A nanobody against Morchella efficient mitochondria targeting-associated protein 19

A phenylalanine in a loop between helices is the landmark of this site on efficient mitochondria targeting-associated protein 19 from Morchella. The binder is a nanobody, whose binding loops are called CDR1, CDR2 and CDR3. All structures here are computer models, and every effect on binding is a prediction drawn from them, not a measurement.

Target sequence: MATPMTSRPKDLFYFLFSAMFTTSMVFMDLIPLWPKAILPQVLKDNHTWYLTTFNDQLMIKFEPWFAAFLAVEALYQLPTTIWFLSAIPSENPKFPARALTYASISFLTTLTSCWAIWKDGDMTEMQKYILLGFYAPFAGIFGFMAMDMSCRIQAKMAPKAVKGKKRV

Starting nanobody: QVKLEESGGGLVQAGGSLRLSCAASGRTDDLYAMGWFRQTPGKERELVAAIIPKTDSPHYADSVKGRFTISRDNAKSTVYLQMNSLKPEDTAVYYCAAKDGFGYYDYWGPGTQVTVSS

This is the structural model for those sequences.
Amino acid sequence: MATPMTSRPKDLFYFLFSAMFTTSMVFMDLIPLWPKAILPQVLKDNHTWYLTTFNDQLMIKFEPWFAAFLAVEALYQLPTTIWFLSAIPSENPKFPARALTYASISFLTTLTSCWAIWKDGDMTEMQKYILLGFYAPFAGIFGFMAMDMSCRIQAKMAPKAVKGKKRV
Amino acid sequence: QVKLEESGGGLVQAGGSLRLSCAASGRTDDLYAMGWFRQTPGKERELVAAIIPKTDSPHYADSVKGRFTISRDNAKSTVYLQMNSLKPEDTAVYYCAAKDGFGYYDYWGPGTQVTVSS
């Protein structure tokens, strides 16, 4: 029987993050991948508003490297993040290993995007700071998750300490 | 498929203006971006300006900011490049180009010559 998530603060945080990030990926990041026939007008309008308001050059330019990262989101990150919504509450024993891989990949793709924002020549400095405010916290969360999962796995791999024997 | 055709090129004196047009036909609803590239002999094509049809959000190379304006006719699949304050270094063949969502700029027009005399 799994322990309550309220007694596992890091896991509770990862669960809430996973719910939020699933929603964000489906309804914001992955709009370019939706079939046009089923894309609701409200999502088109929000996407337009986001691009116009924040001048997100990664989404505007949509260069092949960024498109590849969105493919990684659709094919790997989204299914894995959805799996976290069941795996975290149930304390699935595969969670640390799969989360380590997921967080490491997501850290690298998000960090790369942050670097591209900082070096982009078609954004004002204020636009860069605002966009980094959207992107950089995800890099921090993924980095923290990767370190936490690495620590959990290494703790299970440490040689067992020999317990003292009982006394007379 | 998407077919692109440019018009409006020609010879103009430095400081003058030209307006390039690009008519798109075919499956234009799937395009992510349309724009203008230019090429001088011996150099690679460079992006001059681009626009996302869904948002009408423009993007410009630093060398043309404040002088060139890209726009789109919402009722037609036509993109315009208004070129003001032209300089001799703007002399090039200008190409209309378009990209779909995951691709490169894979659709190209035949190009139109712009020559700016001093």
């Amino acid at each position: 029987m799994a322990t309550p998530m309220t007694s596992r603060p890091k896991d509770l945080f990862y669960f809430l993050f996973s719910a939020m990030f699933t929603t964000s990926m489906v309804f914001m990041d992955l709009i370019p991948l939706w079939p046009k026939a089923i894309l609701p007008q409200v999502l088109k309008d929000n996407h337009t508003w986001y691009l116009t308001t924040f001048n997100d050059q990664l989404m505007i330019k949509f260069e092949p490297w960024f498109a590849a990262f969105l493919a990684v989101e659709a094919l790997y990150q989204l299914p894995t993040t959805i799996w976290f919504l069941s795996a975290i509450p149930s304390e699935n024993p595969k969670f640390p290993a799969r989360a380590l891989t997921y967080a490491s990949i997501s850290f690298l793709t998000t960090l790369t995007s942050c670097w591209a924002i900082w070096k982009d020549g078609d954004m004002t400095e204020m636009q860069k700071y605002i966009l980094l405010g959207f992107y950089a916290p995800f890099a921090g969360i993924f980095g923290f998750m990767a370190m936490d999962m690495s620590c959990r796995i290494q703790a299970k791999m440490a040689p067992k300490a020999v317990k003292g024997k009982k006394r007379v | 498929q998407v077919k692109l055709e440019e018009s409006g090129g020609g010879l103009v004196q430095a400081g003058g203006s030209l307006r390039l047009s690009c008519a798109a036909s075919g499956r234009t609803d799937d395009l992510y971006a349309m724009g203008w590239f230019r090429q001088t002999p011996g150099k690679e094509r460079e992006l001059v300006a681009a626009i996302i049809p869904k948002t009408d959000s423009p993007h410009y190379a630093d060398s043309v900011k404040g002088r060139f304006t890209i726009s789109r006719d919402n009722a037609k699949s036509t993109v315009y490049l208004q070129m003001n304050s032209l300089k001799p270094e703007d002399t090039a063949v200008y190409y209309c180009a378009a990209k779909d969502g995951f691709g490169y700029y894979d659709y190209w027009g035949p190009g139109t010559q712009v020559t700016v005399s001093s």

Numbering runs sequentially along each chain, not by an antibody scheme. At the start, the nanobody's Tyr32 and Phe102 lie against that phenylalanine, the target's Phe62, and its Lys99 hydrogen-bonds to the Phe62 backbone. Each round makes replacements in the best nanobody so far, called the reference, and is judged against it.

1. What happens when Pro53 to Val and Ser57 to Thr are made together in CDR2? Predicted affinity increases greatly, and this variant becomes the reference. Ser57 has no lasting contact with the target, whereas Thr57 hydrogen-bonds to the target's Thr48 and rests against Thr48 and Leu51. Threonine keeps the hydroxyl and adds a methyl group, which plausibly suits this partly polar, partly greasy helix face. Position 53 makes no stable contact before or after, but Val could alter the loop's shape, so neither replacement can take sole credit.

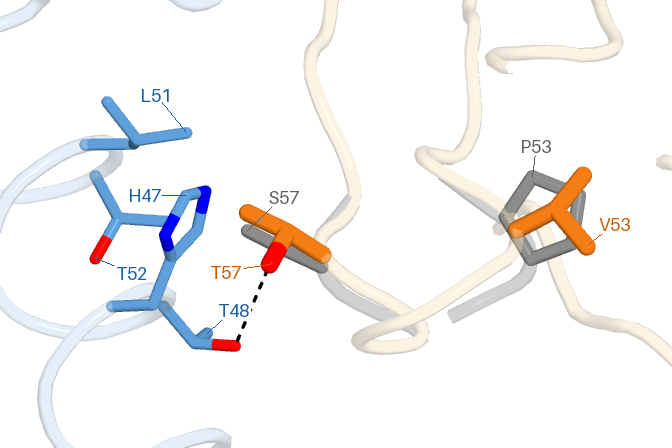
Ser57 to Thr and Pro53 to Val near the target's His47, Thr48, Leu51 and Thr52, with old side chains in gray, new ones in orange and target residues in blue. Throughout, dashed lines are the polar contacts of just the one model drawn; some don't hold up in repeat predictions, and the text doesn't count them.

2. What does Tyr32 to Trp do in CDR1? It brings a large decrease in predicted affinity. In the reference, Tyr32 lies against the target's Pro32 and Phe62 and hydrogen-bonds to the backbone of Met59. With Trp, the model finds no reliable placement for the nanobody. The bulkier ring has no hydroxyl and may be unable to combine that packing with that bond.

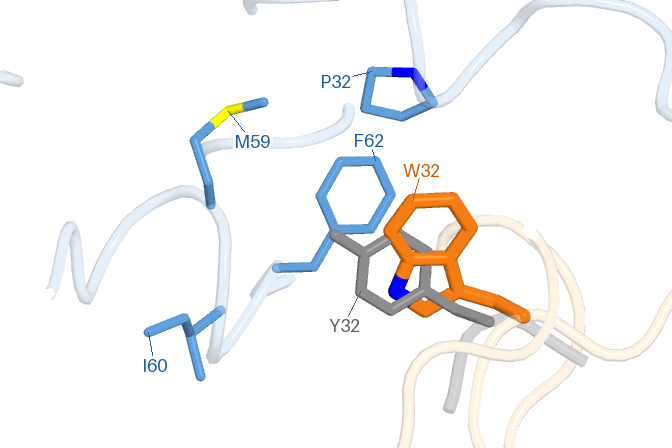
Tyr32 to Trp, with the target's Pro32, Met59, Ile60 and Phe62.

3. How does CDR2 respond to Lys54 to Tyr together with Thr57 to Ser? Predicted affinity decreases sharply. The reference's Lys54 hydrogen-bonds to the backbone of the target's Pro32 and Trp34 and touches Pro32 and Leu39, while Thr57 engages Thr48 and Leu51. Tyr lacks the flexible, amine-tipped chain that suits backbone carbonyls, and Ser lacks threonine's methyl. Either loss could matter, and the variant's binding arrangement is too uncertain to tell them apart.

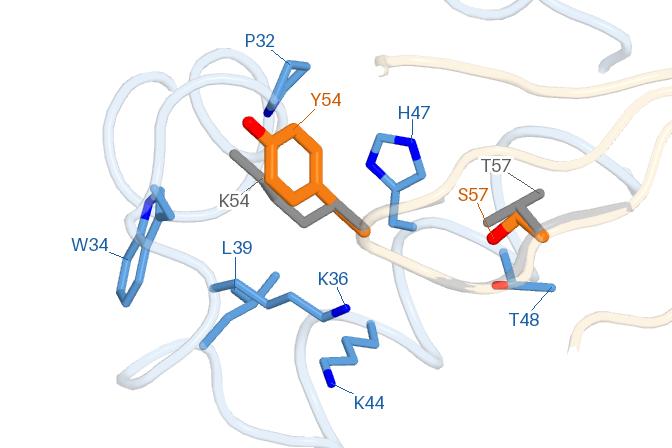
Lys54 to Tyr and Thr57 to Ser, with the target's Pro32, Trp34, Lys36, Leu39, Lys44, His47 and Thr48.

4. And Thr57 to Pro? The result is a large decrease in predicted affinity, with no dependable model of the complex. Proline has no hydroxyl to offer the target's Thr48, and it restricts the CDR2 backbone. Threonine's pairing of a hydrogen bond with a snug contact on Thr48 and Leu51 is probably what goes missing.

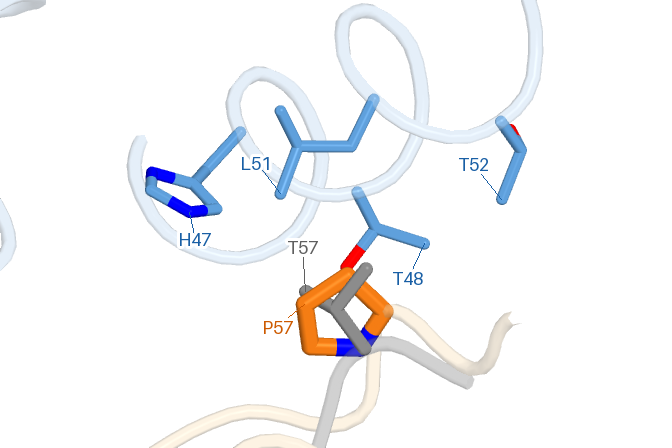
Thr57 to Pro, with the target's His47, Thr48, Leu51 and Thr52.

5. What comes of pairing Ile52 to Val in CDR2 with Lys99 to Arg in CDR3? Predicted affinity decreases steeply, although both replacements are conservative. Ile52 only grazes the target's His47, Leu51 and Met59, while Lys99 hydrogen-bonds to the Phe62 backbone. The variant cannot be placed with any certainty. Arginine's broad tip may fit poorly where lysine's amine sits, or the shorter Val may support CDR2 less well; the two are not tested separately.

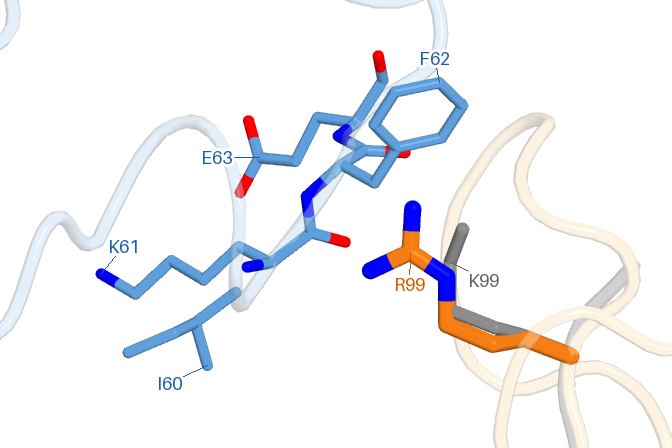
Lys99 to Arg, with the target's Ile60, Lys61, Phe62 and Glu63.

6. What is the effect of Tyr32 to His? Predicted affinity decreases by a wide margin, and the nanobody's position on the target becomes uncertain. Histidine is aromatic and can form hydrogen bonds, but it is shorter and more polar than tyrosine. It probably cannot reach the target's Met59 backbone while covering Pro32 and Phe62.

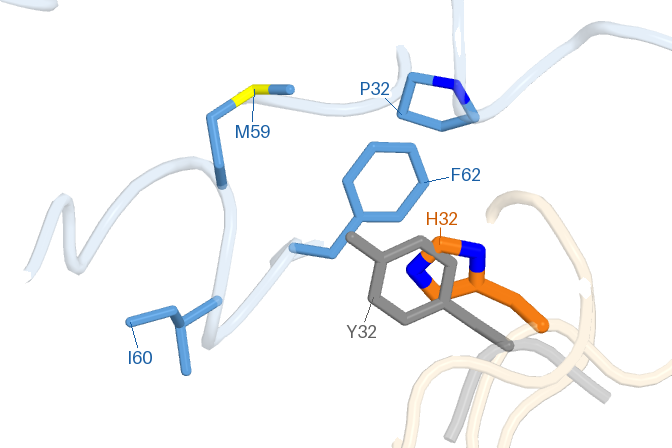
Tyr32 to His, with the target's Pro32, Met59, Ile60 and Phe62.

7. What about Tyr32 to Phe, which removes only the hydroxyl? Predicted affinity decreases greatly. The nanobody is modelled in a different orientation, with Phe32 against the target's Thr48, Leu51 and Ile60 instead of Pro32 and Phe62. The bond to the Met59 backbone is gone, which suggests that the hydroxyl helps fix where the whole nanobody sits.

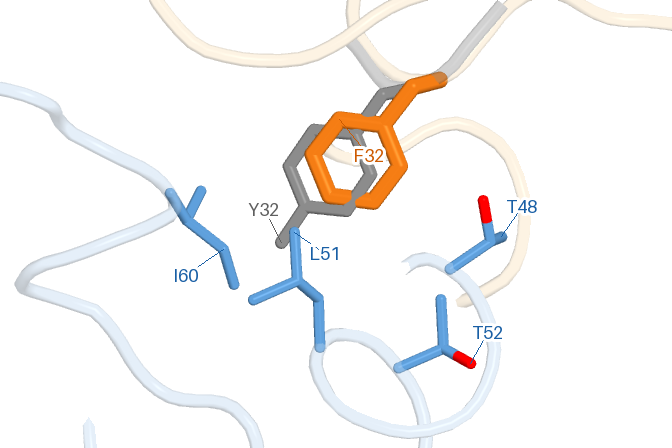
Tyr32 to Phe, with the target's Thr48, Leu51, Thr52 and Ile60.

8. How does Tyr32 to Arg fare? There is a large decrease in predicted affinity, and no trustworthy binding arrangement emerges. Arginine is long enough to donate a hydrogen bond to the target's Met59 backbone. However, a flexible, charged chain is likely a poor substitute for a ring against the nonpolar Pro32 and Phe62.

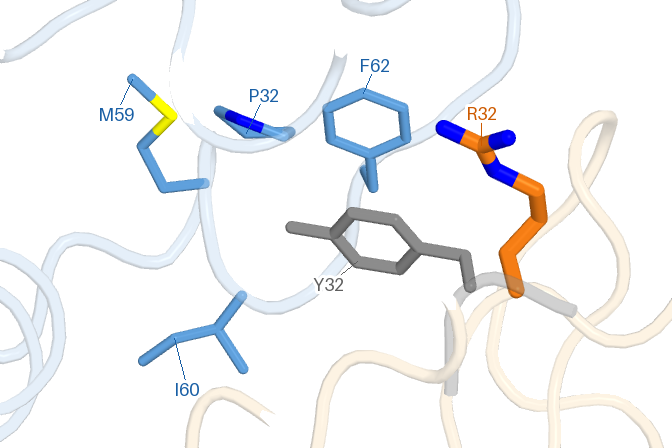
Tyr32 to Arg, with the target's Pro32, Met59, Ile60 and Phe62.

9. What follows from Pro58 to Gly in CDR2? Predicted affinity decreases sharply, and the model cannot settle on a complex. Pro58 merely brushes the target's Thr48 and Thr52, so lost contact explains little. Exchanging the most rigid residue for the most flexible may loosen the backbone that presents the neighboring Thr57.

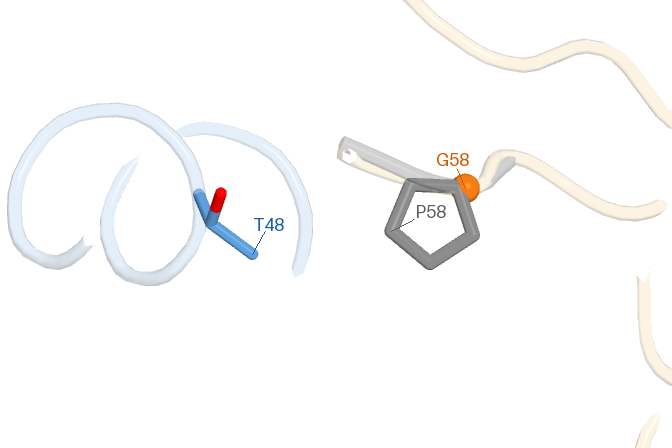
Pro58 to Gly, with the target's Thr48.

10. What do Gly103 to Arg and Tyr104 to Gly do together in CDR3? They produce a large decrease in predicted affinity. In the reference, Gly103 skims the target's Phe62 and Pro64, and Tyr104 leans on Pro64. The variant has no reliable placement. It removes a ring from a proline, a commonly favorable pairing, and adds bulk and charge next door, so either replacement could be responsible.

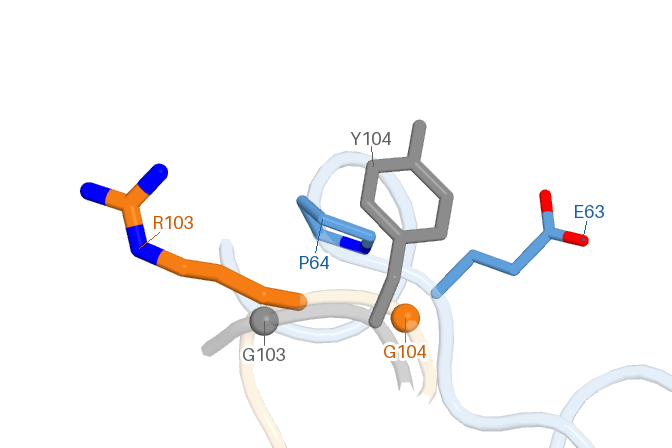
Gly103 to Arg and Tyr104 to Gly, with the target's Glu63 and Pro64.

11. What does Asp100 to Gly change in CDR3? Predicted affinity increases, and the variant becomes the reference. Neither Asp nor Gly holds a contact with the target, so the contacts do not explain the gain. Removing a charge or freeing the backbone may help the neighboring residues of the loop settle.

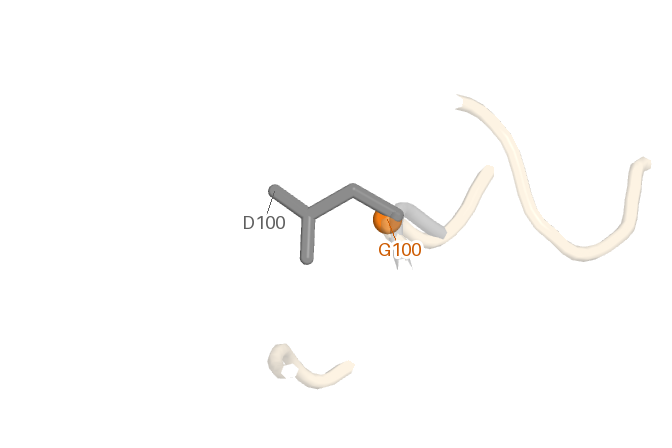
Asp100 to Gly, with no target residue near enough to be drawn.

12. How does Tyr104 to Phe compare? Predicted affinity decreases greatly. Phe104 still rests on the target's Pro64, as Tyr does. Elsewhere, the nanobody's Lys54 loses its packing against the target's Pro32, while a backbone hydrogen bond appears between the nanobody's Thr55 and the target's Thr48. These shifts hint at a slight reseating, but they do not show why the hydroxyl matters so much.

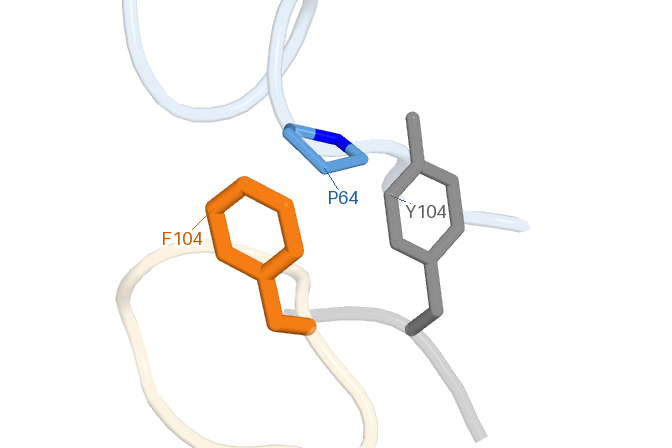
Tyr104 to Phe, with the target's Pro64.

13. And Tyr104 to Leu? Again the decrease in predicted affinity is large, and this time the complex is left ill-defined. Leucine is hydrophobic but has no flat face to lay on the target's Pro64. Since Phe also fares poorly, the position seems to need the whole tyrosine, ring and hydroxyl alike.

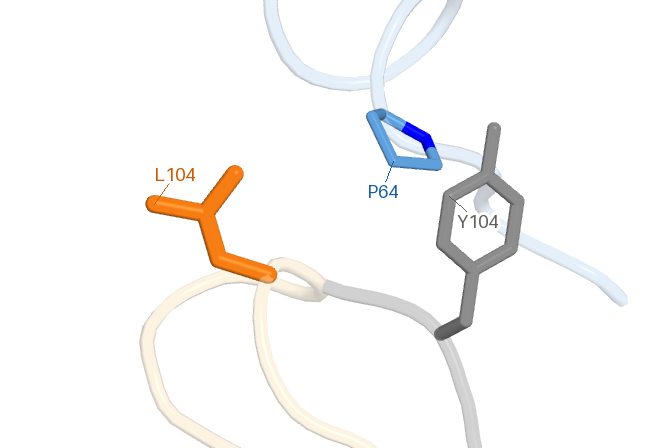
Tyr104 to Leu, with the target's Pro64.

14. What happens with Gly101 to Leu in CDR3? Predicted affinity increases, making this variant the reference. Gly101 has only glancing contact with the target's Phe62 and Ala67, whereas Leu101 nestles against Leu33 and Phe62. The new side chain probably covers nonpolar surface that glycine leaves open.

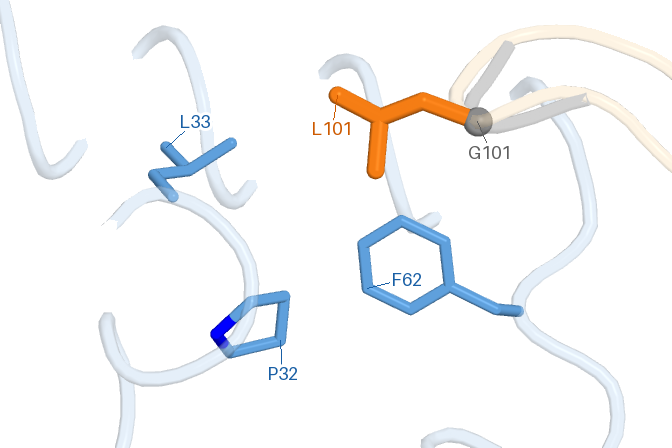
Gly101 to Leu, with the target's Pro32, Leu33 and Phe62.

15. What is the outcome of Tyr32 to Asn? Predicted affinity decreases steeply. Asn32 still touches the target's Phe62, but it loses both the contact with Pro32 and the hydrogen bond to the Met59 backbone. A small amide appears too short to do tyrosine's work.

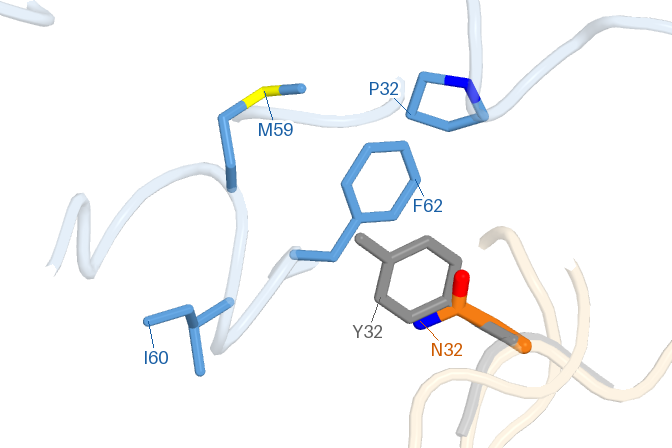
Tyr32 to Asn, with the target's Pro32, Met59, Ile60 and Phe62.

16. What if Tyr32 to Trp is combined with Phe102 to Leu in CDR3? A large decrease in predicted affinity follows. Trp32 keeps the packing against the target's Pro32 and Phe62 but not the bond to Met59. Phe102 sits firmly on the target's Ala67, while the smaller Leu only grazes Pro64 and Ala67. Trp alone is costly in round 2, so the share due to Leu102 is unknown.

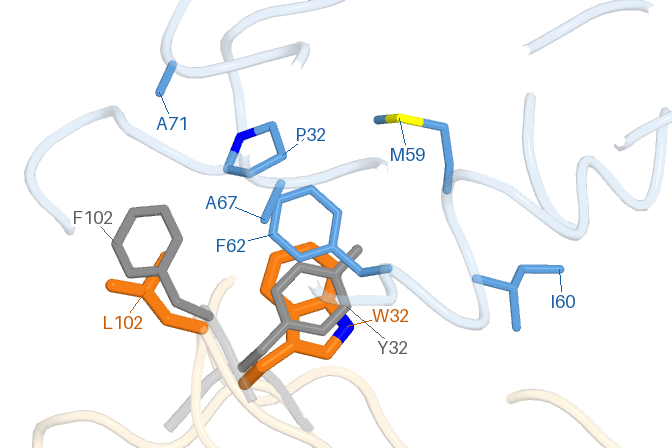
Tyr32 to Trp and Phe102 to Leu, with the target's Pro32, Met59, Ile60, Phe62, Ala67 and Ala71.

17. Where does Leu101 to Tyr lead? Predicted affinity is about unchanged, and the reference keeps Leu. Tyr101 retains the contacts with the target's Leu33 and Phe62, adds packing against Pro32 and hydrogen-bonds to its backbone. The extra contacts bring no clear gain, suggesting that covering Leu33 and Phe62 is what counts here.

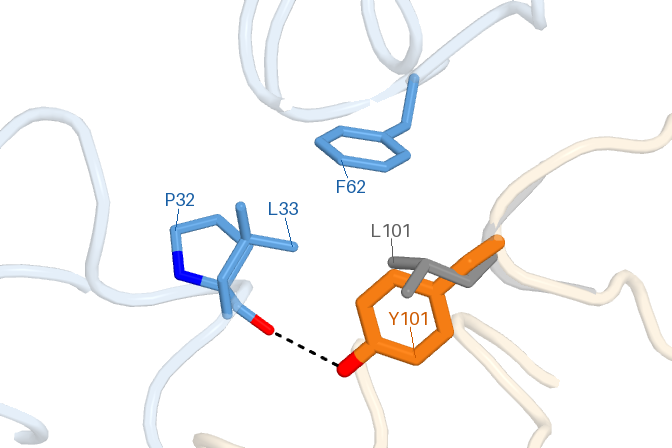
Leu101 to Tyr, with the target's Pro32, Leu33 and Phe62.

18. What does Gly103 to Leu do? Predicted affinity decreases greatly. Gly103 lightly touches the target's Phe62 and Pro64, and Leu103 manages only a faint contact with Pro64. The added bulk buys no packing, and the loop may need glycine's small size or backbone freedom, which would also fit the result with Arg in round 10.

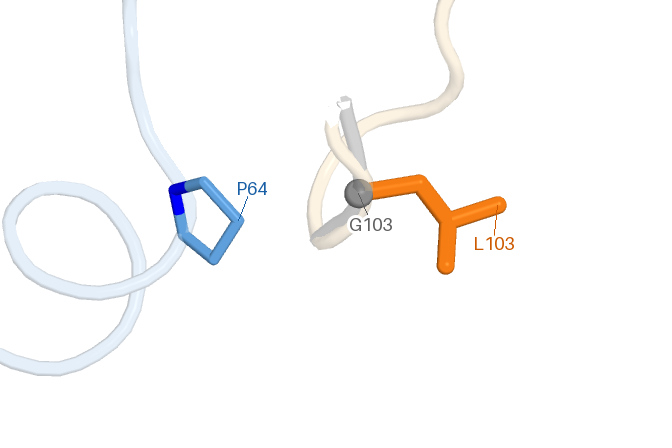
Gly103 to Leu, with the target's Pro64.

The best design overall is the reference from round 14, carrying Pro53 to Val, Ser57 to Thr, Asp100 to Gly and Gly101 to Leu. Its predicted affinity is far higher than that of the starting nanobody, and its interface is modelled with confidence.

Final nanobody: QVKLEESGGGLVQAGGSLRLSCAASGRTDDLYAMGWFRQTPGKERELVAAIIVKTDTPHYADSVKGRFTISRDNAKSTVYLQMNSLKPEDTAVYYCAAKGLFGYYDYWGPGTQVTVSS

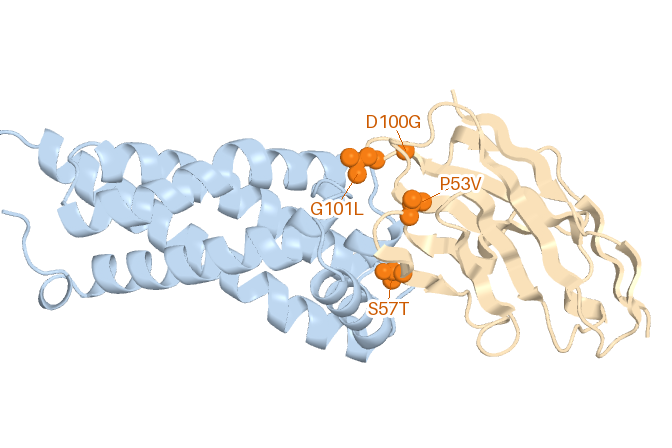
The final complex, with the target in pale blue, the nanobody in pale orange and side chains that differ from the start as orange spheres.

Against this target, the predictions favor a binder that surrounds Phe62 and hydrogen-bonds to the exposed backbone nearby. Binder position 32 calls for tyrosine, which covers the target's Pro32 and Phe62 while reaching the Met59 backbone. In CDR3, the favored design has Lys99 bonding to the Phe62 backbone, Leu or Tyr at 101 covering Leu33 and Phe62, Phe102 on Ala67 and Tyr104 on Pro64, with glycines at 100 and 103.

In CDR2, the predictions favor Thr57, with a hydroxyl and a methyl for the target's Thr48 and Leu51, alongside Val53 and a rigid Pro58. The binder's Lys54 bonds to the backbone of the target's Pro32 and Trp34, its Thr55 rests on Lys44 and His47, and its His59 on Ile60. The case for Ile52, Val53, Lys54, Lys99 and Phe102 is less direct, since each is changed only as part of a pair.

The predictions argue against replacing the tyrosine at 32 or 104, even with Phe, and against proline at 57, glycine at 58 or bulk at 103. They favor adding a hydrophobic side chain where it meets nonpolar target surface, as at 101, while leaving the backbone hydrogen bonds intact.